User: How does a helical minibinder cover a surface where exposed leucines and phenylalanines lie among charged side chains that need water or a polar partner? The target is the TusC homolog from Haemophilus influenzae.

Target sequence: MKIAFLFRTSPHGTSISREGLDAILAATAFCEPNDIGIFFIDDGVLNLIDNQQPEIIQQKDFIRTFKLLDLYDVEQRFICTASLQKFKLDNRELILSCEKIDRSLLLEKLNQAGKLFTF

Starting binder: SLKYRFLESKEFRGVLRALSGLLDELADFYEEHPGDLAEAKRLKDGVREQHKVALAKAFETWLSN

In silico complex, binder last:
Amino acid sequence: MKIAFLFRTSPHGTSISREGLDAILAATAFCEPNDIGIFFIDDGVLNLIDNQQPEIIQQKDFIRTFKLLDLYDVEQRFICTASLQKFKLDNRELILSCEKIDRSLLLEKLNQAGKLFTF
Amino acid sequence: SLKYRFLESKEFRGVLRALSGLLDELADFYEEHPGDLAEAKRLKDGVREQHKVALAKAFETWLSN
């Protein structure tokens, strides 16, 4: 894995998650999709939870654009199980499929990445 | 603790923001026309090429600084 994108903050009240997603999609112009890994930890797991009443247009744009990862073949996606359990979301349907892994394995994968960007 | 902070470049962030609308349009098409994957992929390839061209220039500017 050459490039890792780590989402660790909530999407609420910010555009940082959309900037991260735009950067992932743009990175496919410079490397193969299988060189890219996407990781969700801590508050970042909230990016994968569909809100019933989106109050900010940026959240709607993020959800739609996030589904573009399937169109772009960026399939290496990982989410921390302990972080999901912390928010009582371990049984919640995610808007995008991710491999659920423990925190130690997630951090090990991040440490092996050639480049790491955080959001 | 980070090896490289790609998004800390103001030039990269500016280019990404300028092209964000193309991703919105592509996402609209992809959602609204789920049966037309071939056209979605063609549109995606066009957007990907625009990212390649625009970010190559920003990358050259970044290296010169």

Advisor: It has to match both shape and polarity. All structures and binding effects described here are computed predictions rather than measurements. Each variant is compared with the template, the best design so far, beginning with the starting binder.

User: What does Asp24Trp/Glu31Tyr/His51Ile do?

Advisor: In binder helix 2, Asp24 forms a salt bridge with target Arg18 and Glu31 lies against target Arg64; His51 in helix 3 touches target Ala26. The variant is predicted to be very harmful, leaving no reliable bound arrangement. Bulky rings may suit the arginines less than acids do, though no edit is isolated.

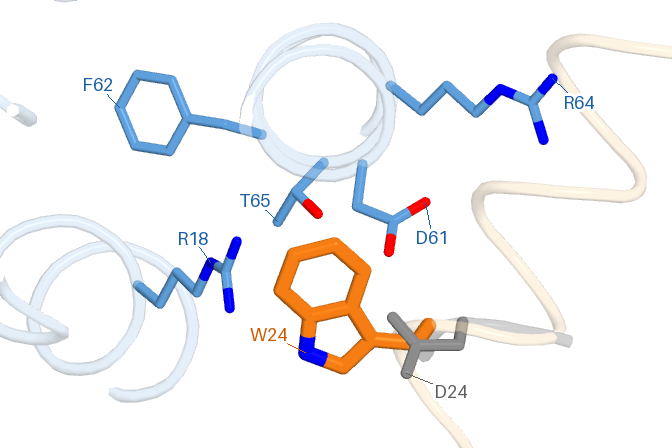
Asp24Trp near target Arg18, Asp61 and Arg64, with the old side chain gray, the new one orange and target residues blue. Each close-up shows one of several predicted models, with close polar atoms joined by dashes; the description keeps to bonds found in a majority of the models.

User: And Phe6Leu/Arg48His?

Advisor: Phe6 in helix 1 rests on target Phe117. Arg48 in helix 3 touches target Thr28 and Ala29, hydrogen-bonding to the Thr28 backbone. The pair is predicted to be harmless but no better, so the template stays. The binder shifts, Leu6 meets target Phe30, and His48 hydrogen-bonds to Thr28, perhaps balancing what is lost.

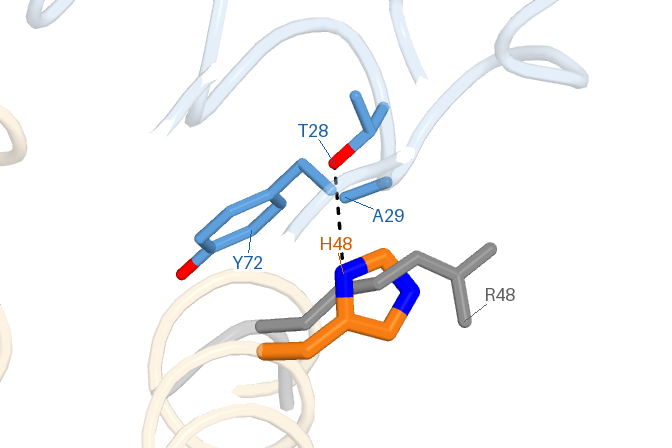
Arg48His beside target Thr28, Ala29 and Tyr72.

User: What about Phe6Ile/Leu26Lys/Lys44Phe?

Advisor: Phe6 touches target Phe117, Leu26 in helix 2 sits against target Leu68, Leu71 and Tyr72, and Lys44 in helix 3 shares the latter two. The calculation strongly disfavors this variant and cannot place it with confidence. Burying a charge at position 26 is one plausible cost.

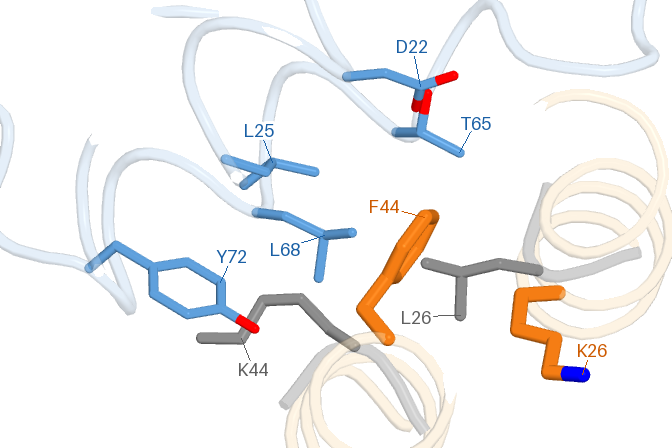
Lys44Phe and Leu26Lys near target Leu25, Leu68 and Tyr72, with the old binder overlaid on the new pose.

User: How does Ala40Tyr/Lys44Phe fare?

Advisor: Both original helix 3 residues touch target Leu71, and Lys44 also reaches target Tyr72. This pair is predicted to be very harmful. No dependable complex emerges, possibly because the rings crowd that patch.

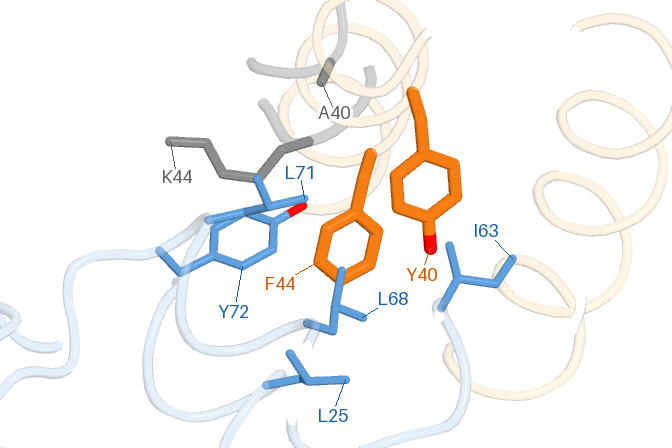
Lys44Phe and Ala40Tyr near target Leu68, Leu71 and Tyr72.

User: What happens with Arg5Trp/Leu23Phe/Asp24Glu?

Advisor: Arg5 in helix 1 grazes target Phe117 and Thr118. In helix 2, Leu23 contacts target Asp22, Leu25 and Leu68, and Asp24 pairs with target Arg18. The combination is heavily disfavored by the calculation. Trp5 reaches target Ala23, Phe117 and Phe119, and Glu24 keeps the salt bridge, but Phe23 loses Leu68 and binder Leu16 leaves Ala23. The larger side chains may unseat helix 2.

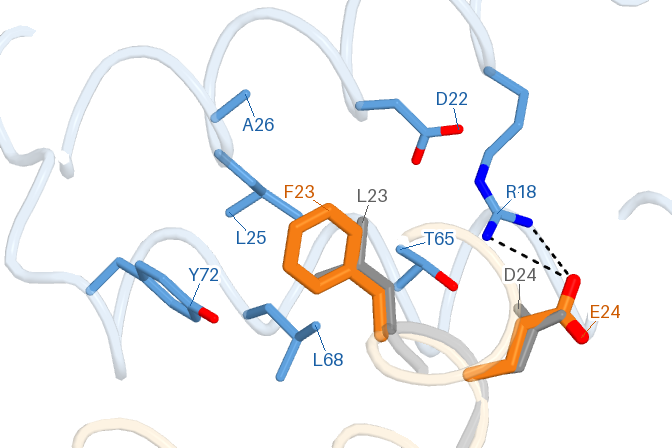
Leu23Phe and Asp24Glu among target Arg18, Asp22, Leu25 and Leu68.

User: And Lys44Tyr alone?

Advisor: Lys44 lies along target Leu71 and Tyr72. This edit by itself is predicted to be very harmful, and the binder's placement becomes uncertain. Lysine's flexible chain probably fits where a rigid ring cannot, which could also explain the Lys44Phe variants.

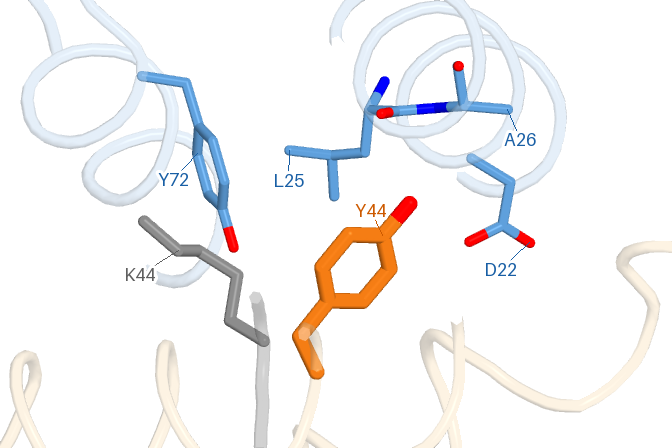
Lys44Tyr near target Leu25 and Tyr72, with the old binder overlaid on the new pose.

User: What does Ala27Gln do?

Advisor: Ala27 in helix 2 faces target Arg64 and Leu68. The calculation strongly disfavors glutamine here and yields no trustworthy arrangement. The helix likely passes too close to the target for much more than a methyl group.

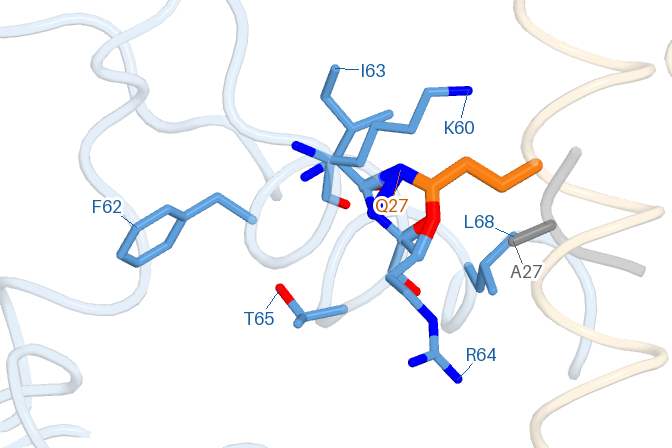
Ala27Gln near target Arg64, Thr65 and Leu68.

User: How about Arg5Tyr?

Advisor: Arg5 only brushes target Phe117 and Thr118. The edit is predicted to be harmless, with no gain to carry forward. Tyr5 lies against target Lys115 and Phe117, while binder Arg13 loses its salt bridge to target Glu19, so the changes may cancel.

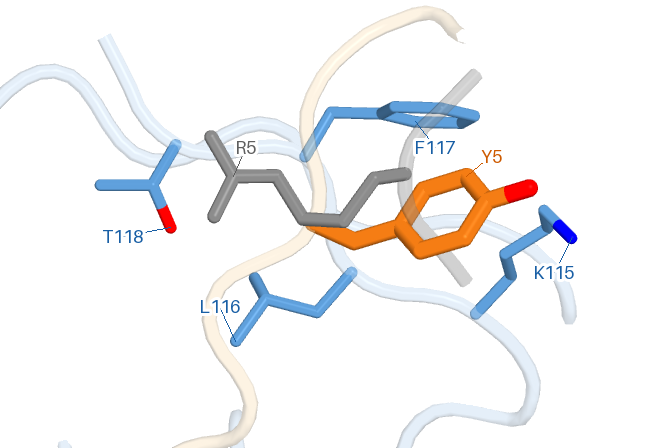
Arg5Tyr beside target Lys115, Phe117 and Thr118.

User: And Tyr4Phe/Ser20Val/Arg48Ile?

Advisor: Tyr4 in helix 1 touches target Phe117. Ser20 in helix 2 hydrogen-bonds to target Arg18 and Asp22, and Arg48 to the target's Thr28 backbone. Together the edits are predicted to be very harmful, with no credible complex. Valine and isoleucine cannot make side-chain hydrogen bonds, which may be the cost.

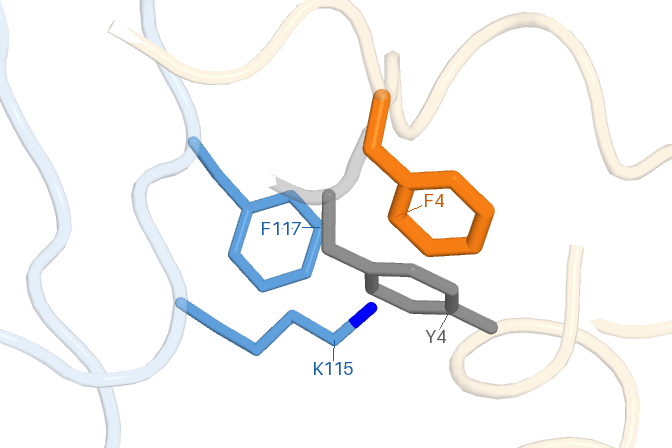
Tyr4Phe near target Lys115 and Phe117.

User: What about Leu2Tyr/Lys44Trp?

Advisor: Leu2 in helix 1 contacts target Leu116, and Lys44 covers target Leu71 and Tyr72. The pair is sharply disfavored by the calculation. Its contacts cannot be assigned reliably, but another ring at position 44 is the likelier cause.

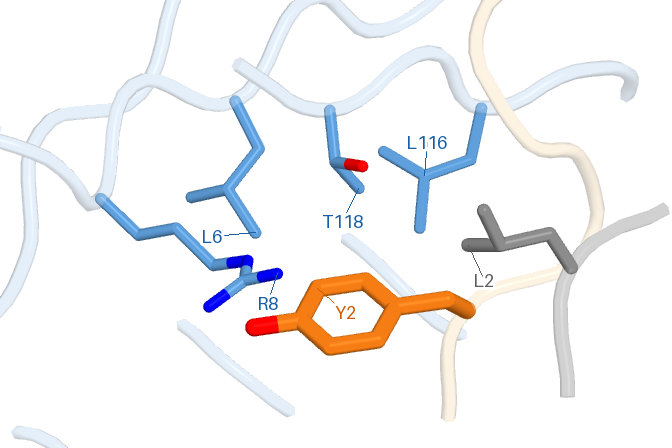
Leu2Tyr near target Leu6, Arg8, Leu116 and Thr118.

User: And Phe6Tyr/Lys44Trp?

Advisor: Phe6 meets target Phe117, and Lys44 meets target Leu71 and Tyr72. This too is predicted to be very harmful, without a settled placement. Tryptophan fares badly with either companion edit, again pointing to position 44.

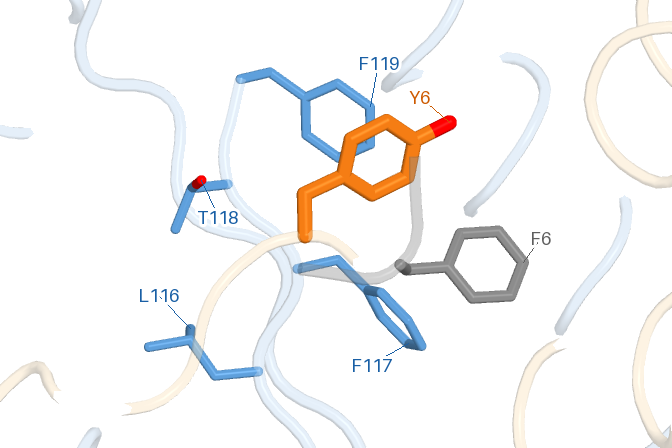
Phe6Tyr near target Phe117 and Phe119, with the old binder overlaid on the new pose.

User: How does Tyr4Leu/Leu7Met compare?

Advisor: In helix 1, Tyr4 touches target Phe117 and Leu7 touches target Phe119. The calculation neither favors nor disfavors the pair, so the template stands. Leu4 lies along target Lys115 to Phe117, with a backbone hydrogen bond to Leu116, and Met7 meets target Glu19. Binder Arg13 loses its salt bridge, perhaps offsetting those gains.

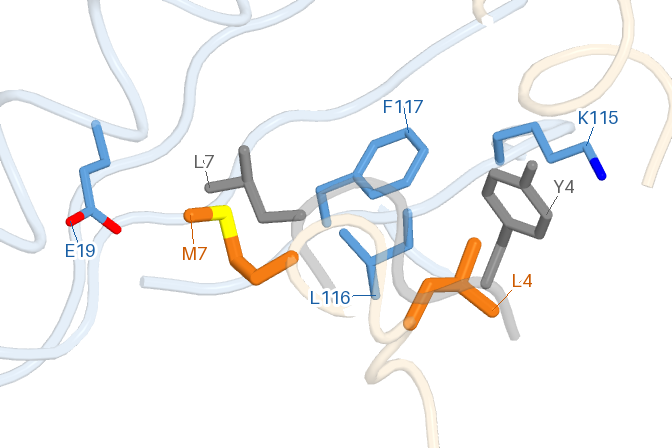
Tyr4Leu and Leu7Met near target Glu19, Leu116 and Phe117, with the old binder overlaid on the new pose.

User: What of Phe6Gly/Tyr30Leu/Lys44Phe?

Advisor: Tyr30 in helix 2 spans target Lys67, Leu68 and Leu71; Phe6 contacts target Phe117, and Lys44 target Leu71 and Tyr72. The set is predicted to be very harmful and gives no convincing arrangement. The ring at 44 may suffice, though glycine could also loosen helix 1 and leucine covers less than tyrosine.

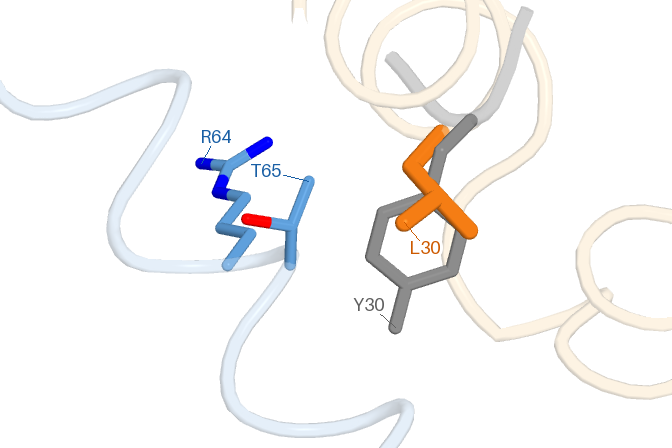
Tyr30Leu near target Arg64 and Thr65, with the old binder overlaid on the new pose.

User: And Tyr4Phe by itself?

Advisor: Tyr4 rests on target Phe117. Removing its hydroxyl is predicted to be harmless, leaving the template unchanged. Phe4 touches target Lys115 and Phe117 and makes backbone hydrogen bonds with target Leu116 and Thr118. This suggests that Tyr4Phe/Ser20Val/Arg48Ile suffers from its other edits.

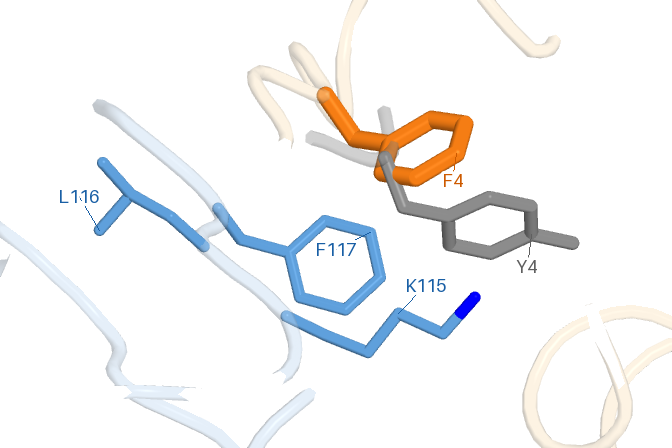
Tyr4Phe beside target Lys115, Leu116 and Phe117.

User: What does Leu16Val do?

Advisor: Leu16 in helix 2 contacts target Ala23. The edit is predicted to be helpful, and this variant becomes the template. Val16 touches target Asp22 as well as Ala23, and the binder shifts: its Lys3 reaches target Phe30, and its Tyr4 leaves target Phe117 for Lys2 and Ile3. The shorter side chain may let the binder settle better, despite the loss of its Arg13 salt bridge.

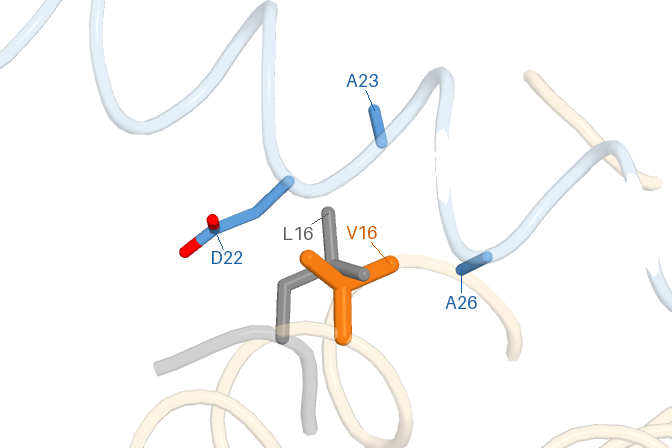
Leu16Val beside target Asp22, Ala23 and Ala26.

User: How about Lys3Ile/Arg5Asp/Arg48Ser?

Advisor: In this template, Lys3 in helix 1 touches target Phe30, Arg5 has no consistent partner, and Arg48 engages target Thr28 and Tyr72. The calculation finds little difference, so the edits are not kept. Ile3 stays on Phe30 and Asp5 forms a salt bridge with target Lys115, but Ser48 hardly reaches the target and binder Ser20 loses hydrogen bonds. The trade appears even.

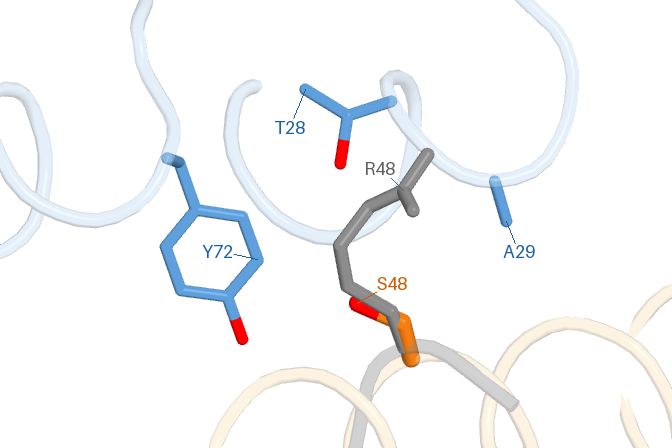
Arg48Ser near target Thr28, Ala29 and Tyr72.

User: And Asp24Thr/Glu31Asn/Lys41Arg?

Advisor: Asp24 pairs with target Arg18, Glu31 touches target Arg64 and now pairs with target Lys67, and Lys41 in helix 3 skims target Leu71. The set is slightly favored by the calculation and becomes the template. Thr24 hydrogen-bonds to Arg18 and Asn31 to the Arg64 backbone, while Arg41 remains peripheral. Neutral hydrogen bonds seem able to replace these salt bridges, though no single edit can take the credit.

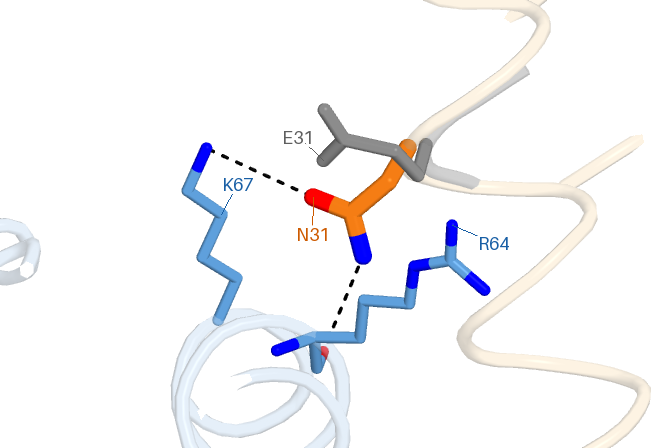
Glu31Asn beside target Arg64 and Lys67.

User: What happens with Phe6Val/Ala27Thr/Tyr30Asp?

Advisor: Phe6 now sits on target Phe30, Ala27 on target Thr65 and Leu68, and Tyr30 on target Lys67, Leu68 and Leu71. The variant is predicted to be very harmful, with no well-defined complex. Threonine may crowd position 27, as glutamine seems to, and aspartate would put a charge against leucines.

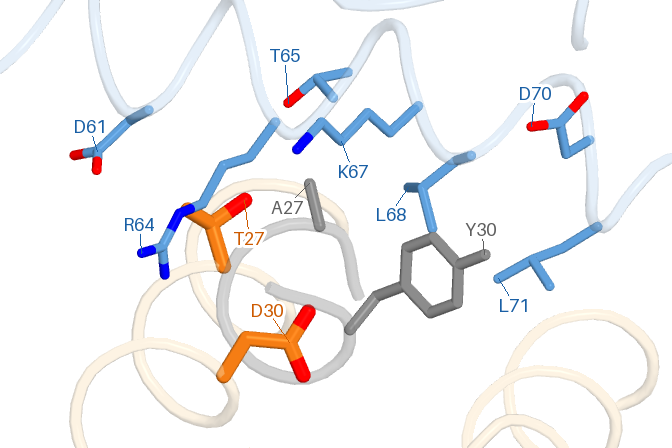
Ala27Thr and Tyr30Asp near target Thr65, Lys67, Leu68 and Leu71.

User: What about Leu7Met/Lys52Arg?

Advisor: Leu7 now contacts target Phe117, and Lys52 in helix 3 just grazes target Ala29. The pair is predicted to be slightly helpful and is carried forward. Met7 reaches target Phe5, Phe30 and Phe117, and binder Phe12 takes over from binder Phe6 against Phe30. Arg52 stays marginal. Flexible methionine plausibly suits this aromatic cluster, but its effect is not isolated.

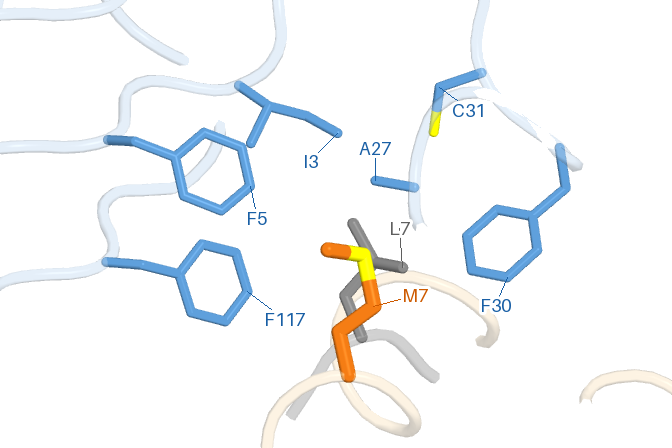
Leu7Met among target Phe5, Phe30 and Phe117.

User: Which design is best overall?

Advisor: The one carrying Leu7Met/Leu16Val/Asp24Thr/Glu31Asn/Lys41Arg/Lys52Arg. The calculation strongly favors it over the start and models its interface with confidence.

Final binder: SLKYRFMESKEFRGVVRALSGLLTELADFYNEHPGDLAEARRLKDGVREQHRVALAKAFETWLSN

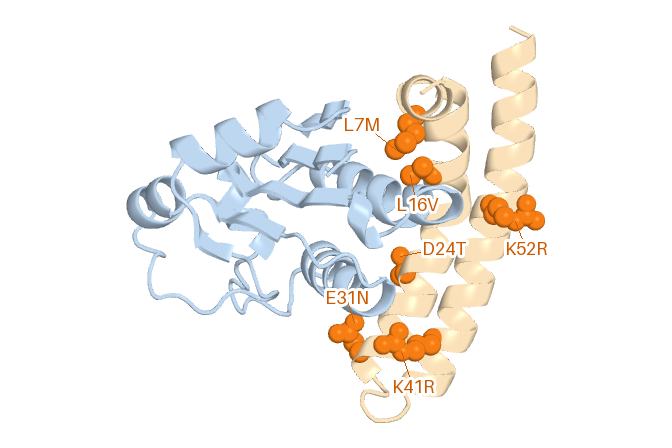
The final complex, with the target pale blue, the binder pale orange and side chains that differ from the start as orange spheres.

User: So what does this target want from a binder?

Advisor: The predictions favor a closely seated helix 2, with compact Val16 over target Asp22 and Ala23, and small Ala27 against target Thr65 and Leu68. Binder Leu23, Leu26 and Tyr30 cover the nonpolar patch of target Leu25, Leu68, Leu71 and Tyr72, flanked by Ala40 and flexible Lys44 from helix 3.

At the charged border, they favor short hydrogen-bonding side chains: Ser20 and Thr24 for target Arg18, and Asn31 for target Arg64, which also pairs with binder Asp28 and Glu32. The target's phenylalanines take hydrophobic partners, binder Met7, Phe12 and Leu55. Binder positions 3 to 6 and 48 accept several substitutions with little predicted change.

The clearest things to avoid are a ring at binder position 44 and extra bulk at 27. Charges at 26 or 30, rings at 23 or 24, and valine at 20 are also suspect, although the predictions disfavor them only alongside other edits.